A phenylalanine in the N-terminal loop, with a second phenylalanine right beside it, is the most distinctive residue of this site on nitrate reductase from Cyanobacteriota. The site also takes in several strands and the loops around them. The target sequence may be just one domain of the enzyme, and the binder is a 120-residue nanobody.

Target: MDFFSRTNLKADSAKVKQIKTWLTETLSLDETVTISLNQLTCHEPGCPPIETAIVIMEEAPKQYKIHKSIAEIERTDIEQLIEQ

Starting nanobody: ELQLVESGGGLVQAGGSLTVSCAASGDIGYILRSGWSRQAPGKERELVAEITIFGSTLYADTVKGRFTISRDNAKNTLYLQMNSLKPEDTAMYYCAALTVNVLDNLRDHWGQGTQVTVSG

Structure prediction before any mutation:
Amino acid sequence: MDFFSRTNLKADSAKVKQIKTWLTETLSLDETVTISLNQLTCHEPGCPPIETAIVIMEEAPKQYKIHKSIAEIERTDIEQLIEQ
Amino acid sequence: ELQLVESGGGLVQAGGSLTVSCAASGDIGYILRSGWSRQAPGKERELVAEITIFGSTLYADTVKGRFTISRDNAKNTLYLQMNSLKPEDTAMYYCAALTVNVLDNLRDHWGQGTQVTVSG
């Protein structure tokens, strides 16, 4: 039943919380907004094997991709999402 | 609960074309990846094509250049366009999705399948 490539890399819960805090601050999100971080296998040529999908669950949902594992994400990666 | 319903299967001549569809309904949530697998009689289920939430696609080597996966987010429908069909493509085609919900829970979903039969 494992149709899709799913990451088995465990993400540190403290790091996940930190990234969600950075997202909330950077994007000025209401605290009730659900943010999901999911590590996915990247299939693109030249891509690192793991990428992080960010889903922000507002009425007009937004999704972002960072070509890093959750452990590798830094605040500057989150701040650069505004430039998109 | 998310429900996936495939349609568009049928009998087609070798060299022909067919489009199969997968309609998503119910509590759809956020689809991180979706795609198609197939299973021929006496064979194991194999991945055919997938598409990510960002639009990146992957195809099995056996269908590259002949099959195209796409989706219409407004209709919550996933498509597989199958061209240059061969008898070896005869199989039950299954739609699948990996979702995440507002509680941040991941789940796999599968449809019941649609039969594609290629003759000739």

Every structure and outcome here is a computed view of the interface, with nothing measured at the bench. Numbering is sequential along each chain and follows no antibody scheme. Each step is compared with the baseline, meaning the best design so far, and residues belong to the nanobody unless marked as the target's.

## Step 1: L58K

Where L58K is made in CDR2, predicted affinity is preserved. Leucine rests against target H43, and so does lysine. The hydrocarbon stretch of lysine can plausibly stand in for leucine, while its charge finds no partner. The starting design remains the baseline.

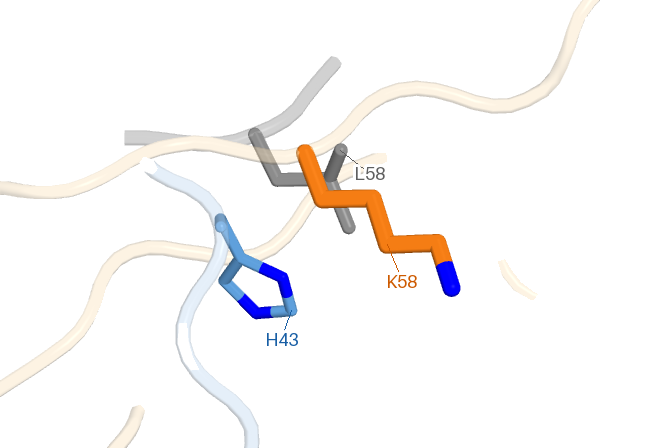
L58K beside target H43, with the old side chain in gray, the new one in orange and the target in blue. Here and below, any dashes link polar atoms that lie close in one sampled model; the text counts only contacts that most of the models share.

## Step 2: L32F

The computed verdict on L32F in CDR1 is affinity-reducing. Leucine touches target N38, and phenylalanine extends that contact to target A53 and V55. Elsewhere, V100 gains target S36 and W110 trades target F3 for F4, but R33 loses target F4 and S37 loses target F3.

The larger ring may reach more of the strands at the cost of unsettling the N-terminal loop, so extra contact at one position is no guarantee of a better interface. L32 stays.

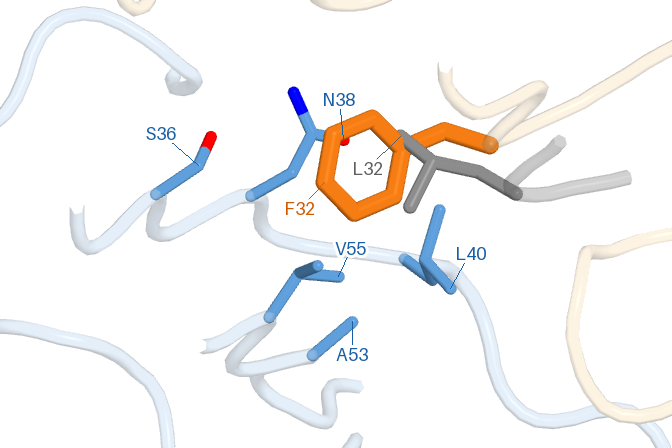
L32F with target S36, N38, L40, A53 and V55.

## Step 3: Y30V

It seems that Y30V, placed in the baseline's CDR1, is favorable to predicted binding. Tyrosine lies on a nonpolar patch formed by target V55, M57 and P61. Valine reaches the same residues, while V102 loses touch with target M57.

The contacts alone don't explain the gain. Perhaps a compact aliphatic group covers this patch without the need to accommodate a ring and a hydroxyl. Y30V is carried forward.

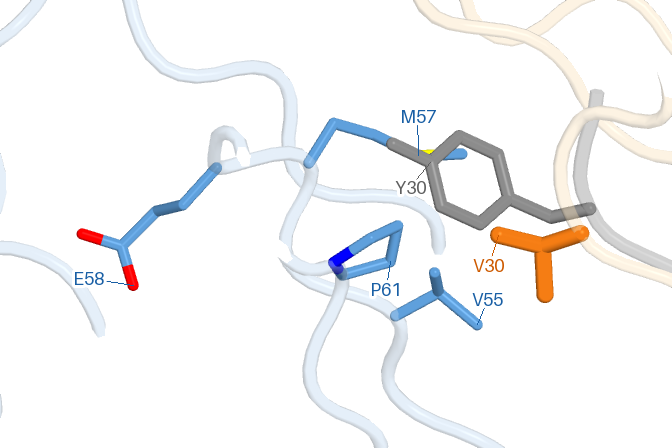
Y30V with target V55, M57, E58 and P61.

## Step 4: S34E

With S34E in CDR1, modelled affinity holds steady. Serine only grazes target F4, and glutamate makes no consistent contact with the target, although V102 regains target M57. The new carboxylate apparently has little to engage or disturb. The baseline keeps S34.

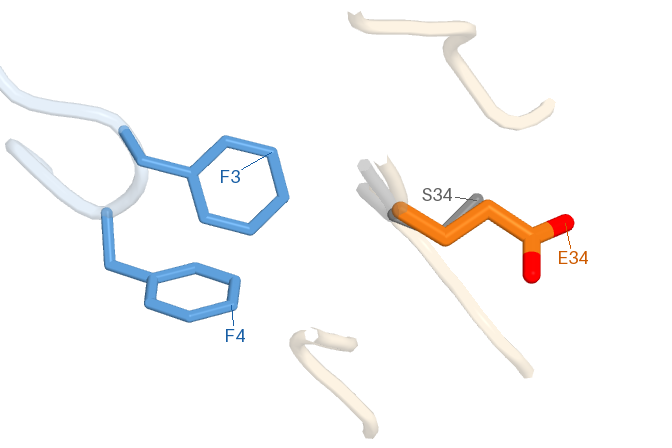
S34E with target F3 and F4.

## Step 5: L58F

The prediction for L58F is affinity-neutral. Phenylalanine sits against target H43, just as leucine and lysine do. With aliphatic, charged and aromatic side chains ranking alike, this CDR2 position looks permissive. L58 is retained.

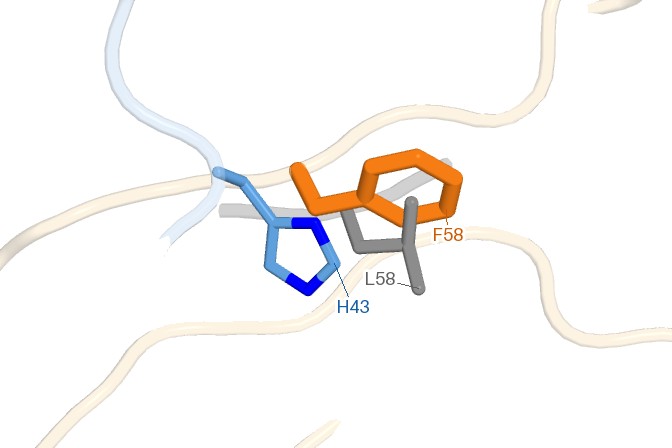
L58F next to target H43.

## Step 6: D104N

D104N in CDR3 appears unfavorable to computed binding. Aspartate forms a salt bridge with K20 on a target helix, and it both touches and hydrogen-bonds to target S36. Asparagine keeps the serine interactions but loses the salt bridge.

Since the two side chains are nearly the same size, the missing charge is the likely cause. A hydrogen bond gained between E50 and target H43, and contact between V102 and target M57, do not make up for it. D104 stays.

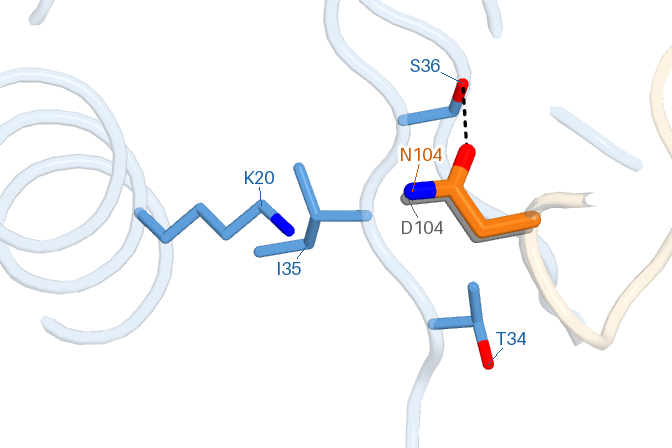
D104N with target K20, T34, I35 and S36.

## Step 7: L98Y

Where L98Y is made in CDR3, expected affinity is about the same. Both leucine and tyrosine lean on target F4, which suggests that either an aliphatic or an aromatic surface can serve against that ring. The baseline is unchanged.

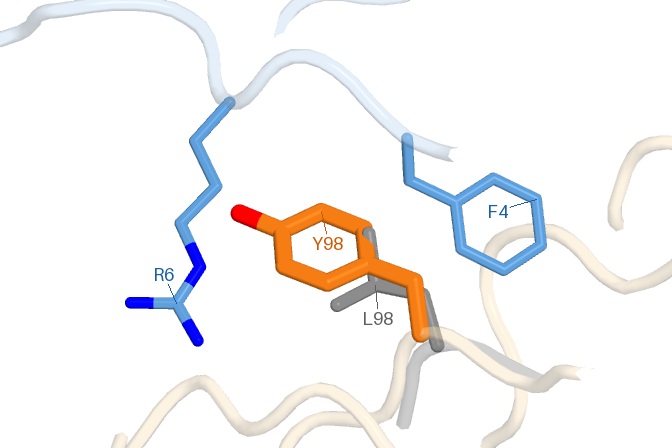
L98Y with target F4 and R6.

## Step 8: V30L, R33I and T52I

Taken together, V30L and R33I in CDR1 and T52I in CDR2 are predicted to be affinity-enhancing. Arginine at 33 contacts target F4 and L40, whereas isoleucine nestles among target F3, S5, R6 and L40. L30 keeps target V55 but gives up target M57 and P61. Position 52 stays marginal, brushing target L40 and T41 before and target S5 and E51 after.

Contacts around the N-terminal loop are also redistributed. L47 gains target F4, and E50 meets target F3 and hydrogen-bonds to the backbone of target F4. Meanwhile F54, A96 and W110 lose target L40, F4 and F3, respectively.

Replacing a long, charged arginine with a compact hydrophobe may let the loop settle better, but this step alone cannot assign the credit. All three substitutions enter the baseline.

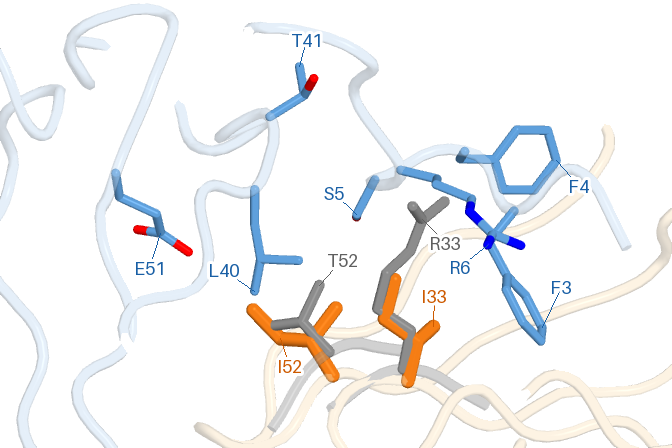
R33I and T52I with target F3, F4, S5, R6, L40, T41 and E51.

## Step 9: I53H, F54Y and D108F

The combination of I53H and F54Y in CDR2 with D108F in CDR3 seems strongly unfavorable to modelled binding. H53 keeps isoleucine's contact with target Q63 and adds a hydrogen bond to it. F54 spans target A53, Q63, Y64 and K65, but tyrosine retains only K65 of these and instead touches and hydrogen-bonds to target E51. F108 lies against target D2, F3 and R6, without aspartate's salt bridge to that arginine. L30 also moves from target V55 to M57.

The lost salt bridge and the reduced coverage of the strands are both plausible causes, and their effects can't be separated here. None of the three is kept.

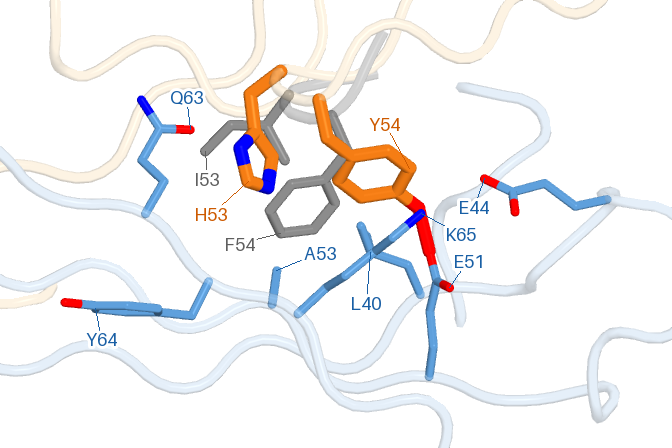
F54Y and I53H with target residues including E51, A53, Q63, Y64 and K65.

## Step 10: V100L

With V100L in CDR3, predicted affinity slips. Valine touches target M57, and leucine reaches target S36 and V55 as well. L32 gains target L40, but V102 comes away from target M57. The longer side chain may crowd its CDR3 neighbor, though the contacts give no firm explanation. V100 stays.

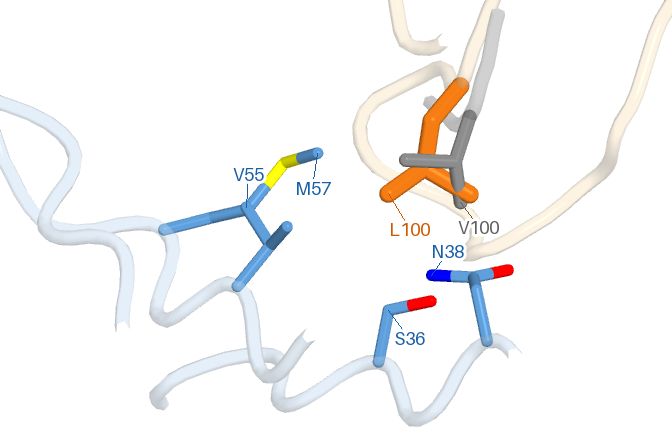
V100L with target S36, N38, V55 and M57.

## Step 11: I52T

The reversion I52T is computed to be affinity-neutral. Isoleucine only skims target S5 and E51, and threonine only skims target S5. This suggests that T52I contributes little to the gain in step 8. The baseline keeps I52.

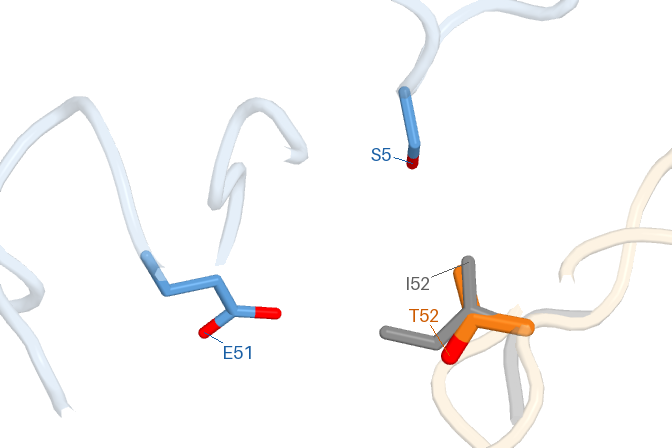
I52T with target S5 and E51.

## Step 12: L30F, G35Y and L98Q

Placed in the baseline together, L30F and G35Y in CDR1 and L98Q in CDR3 look unfavorable to predicted binding. F30 adds target P61 and Q63 to leucine's contact with target V55. Y35 presses on target M1 and F3, where glycine hardly reaches the latter. L98 by now rests on target F3 and R6, and glutamine keeps the first while hydrogen-bonding to the second.

Elsewhere, V100 gains target S36, but S56 loses its hydrogen bond to target E44 and A96 loses target F3. Added bulk in CDR1 or added polarity at 98 could be responsible. The set is dropped.

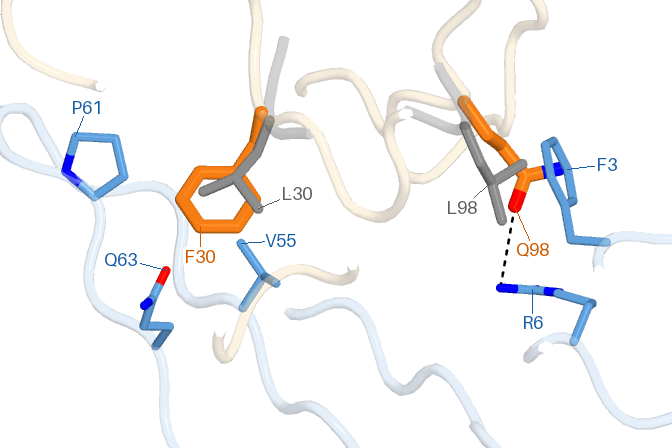
L30F and L98Q with target F3, R6, V55, P61 and Q63.

## Step 13: L98D

Where L98D is made, modelled affinity falls sharply. Aspartate forms a salt bridge with target R6 but gives up leucine's packing against target F3 and R6. Further along CDR3, L106 picks up target R6, while V100 and V102 both lose target M57 and the backbone hydrogen bond from V102 to target T34 disappears.

Given that tyrosine is tolerated in step 7, position 98 probably needs a sizable nonpolar surface. A carboxylate is costly to strip of water, and a salt bridge need not repay that cost. L98 stays.

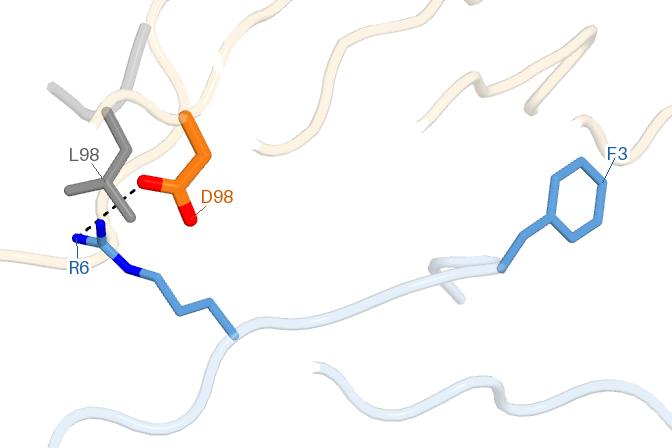
L98D with target F3 and R6.

## Step 14: S34Y

The computed call on S34Y is affinity-reducing. Serine and tyrosine each make only glancing contact with target F3, so the contacts don't account for the drop. A rigid ring may be harder to house here than serine or the flexible glutamate of step 4. S34 stays.

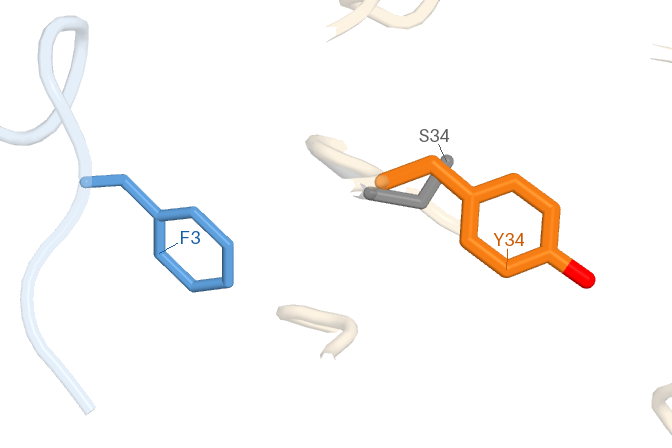
S34Y near target F3.

## Step 15: S34T

It seems that S34T is inconsequential for predicted binding. Threonine, like serine, scarcely reaches target F3, and L47 picks up target D2. The result fits a position that offers little to the interface and accepts modest changes. The baseline stands.

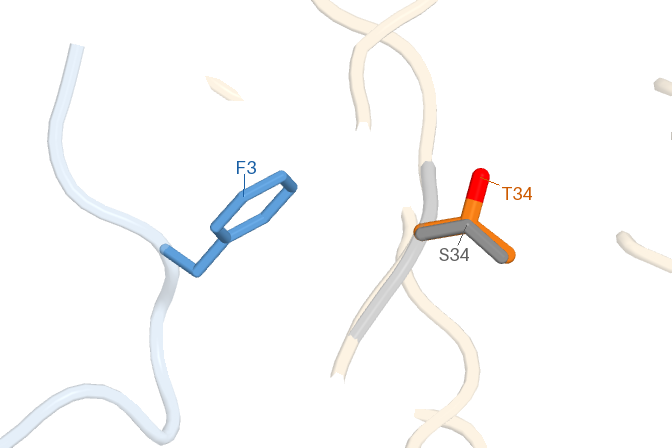
S34T near target F3.

## Step 16: L30V

With L30V, expected affinity climbs. Leucine touches only target V55, while valine also recovers target P61. Valine has now outranked both tyrosine and leucine in single substitutions, so its short, beta-branched shape probably suits this patch. L30V is carried forward.

This also clarifies step 8. If undoing V30L helps and undoing T52I changes little, R33I is the likely source of that gain.

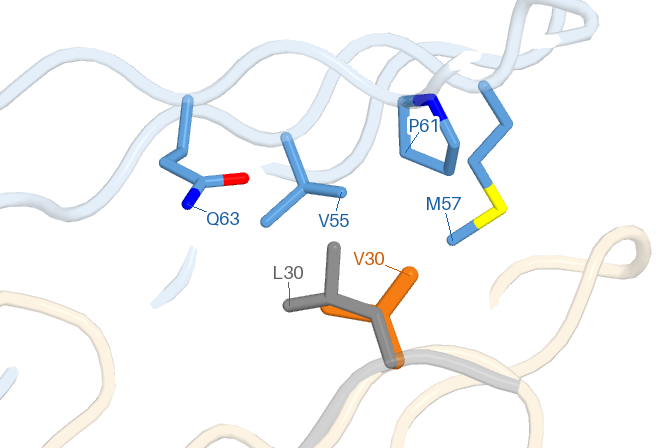
L30V with target V55, M57, P61 and Q63.

## Step 17: E50A

The prediction for E50A in CDR2 is strongly affinity-reducing. Glutamate lies against target F3 and F4 and hydrogen-bonds to the backbone of target F4 and S5, as well as to that serine's side chain. Alanine makes no lasting contact, and the nanobody shifts on the target.

In the new pose, V30 gains target M57, and I33 and A96 gain target F4, but L58, A96 and L98 lose target F4, M1 and F3, respectively. The carboxylate likely holds the loop in register for the surrounding hydrophobic residues, which a methyl group cannot do. E50 stays.

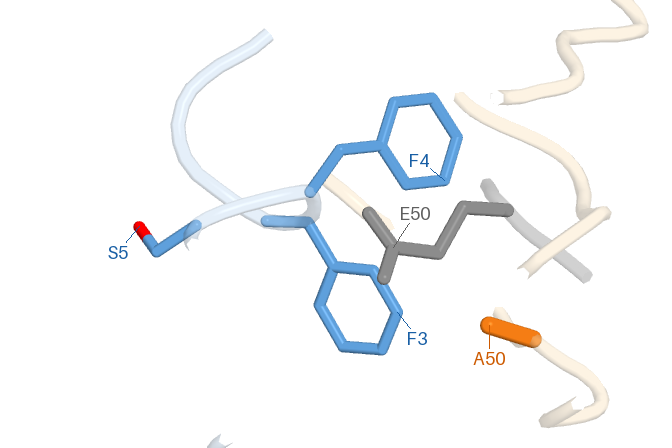
E50A with target F3, F4 and S5.

## What this target wants

The best design overall is the baseline from step 16. It differs from the start by Y30V, R33I and T52I, ranks far above it, and has a confidently predicted interface.

Final nanobody: ELQLVESGGGLVQAGGSLTVSCAASGDIGVILISGWSRQAPGKERELVAEIIIFGSTLYADTVKGRFTISRDNAKNTLYLQMNSLKPEDTAMYYCAALTVNVLDNLRDHWGQGTQVTVSG

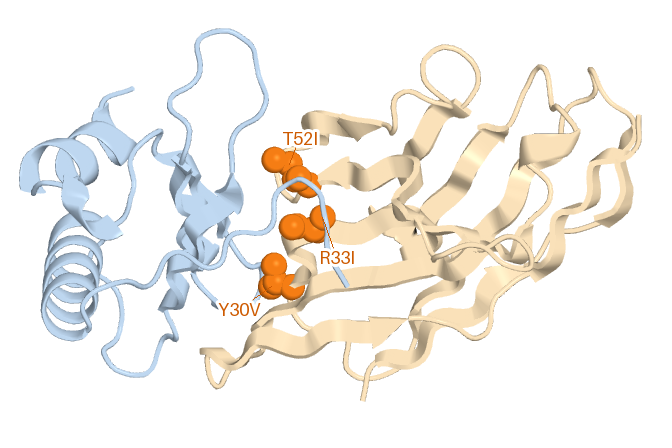
The whole final complex, with the target in pale blue, the nanobody in pale orange and the side chains that differ from the start as orange spheres.

The predictions favor a binder that holds the target's N-terminal loop with hydrogen bonds and surrounds it with nonpolar side chains. That means glutamate at 50 for target F4 and S5, isoleucine at 33 among target F3, R6 and L40, and a substantial hydrophobe such as leucine at 98. On the target's strands and adjoining loops, they favor modest aliphatic residues: valine at 30 and 100, and leucine at 32.

Aspartate at 104 is preferred opposite target K20. F54 on the target's strands and D108 opposite target R6 also look worth keeping, although they are only tested in combination. Positions 52 and 58 tolerate the alternatives tried.

The predictions disfavor aromatic bulk at 30, 32 and 34, a longer side chain at 100, a negative charge at 98, and removal of the carboxylate at 50 or 104. Several lower-ranked variants add contacts at the substituted position, so judge each substitution by what happens across the whole interface.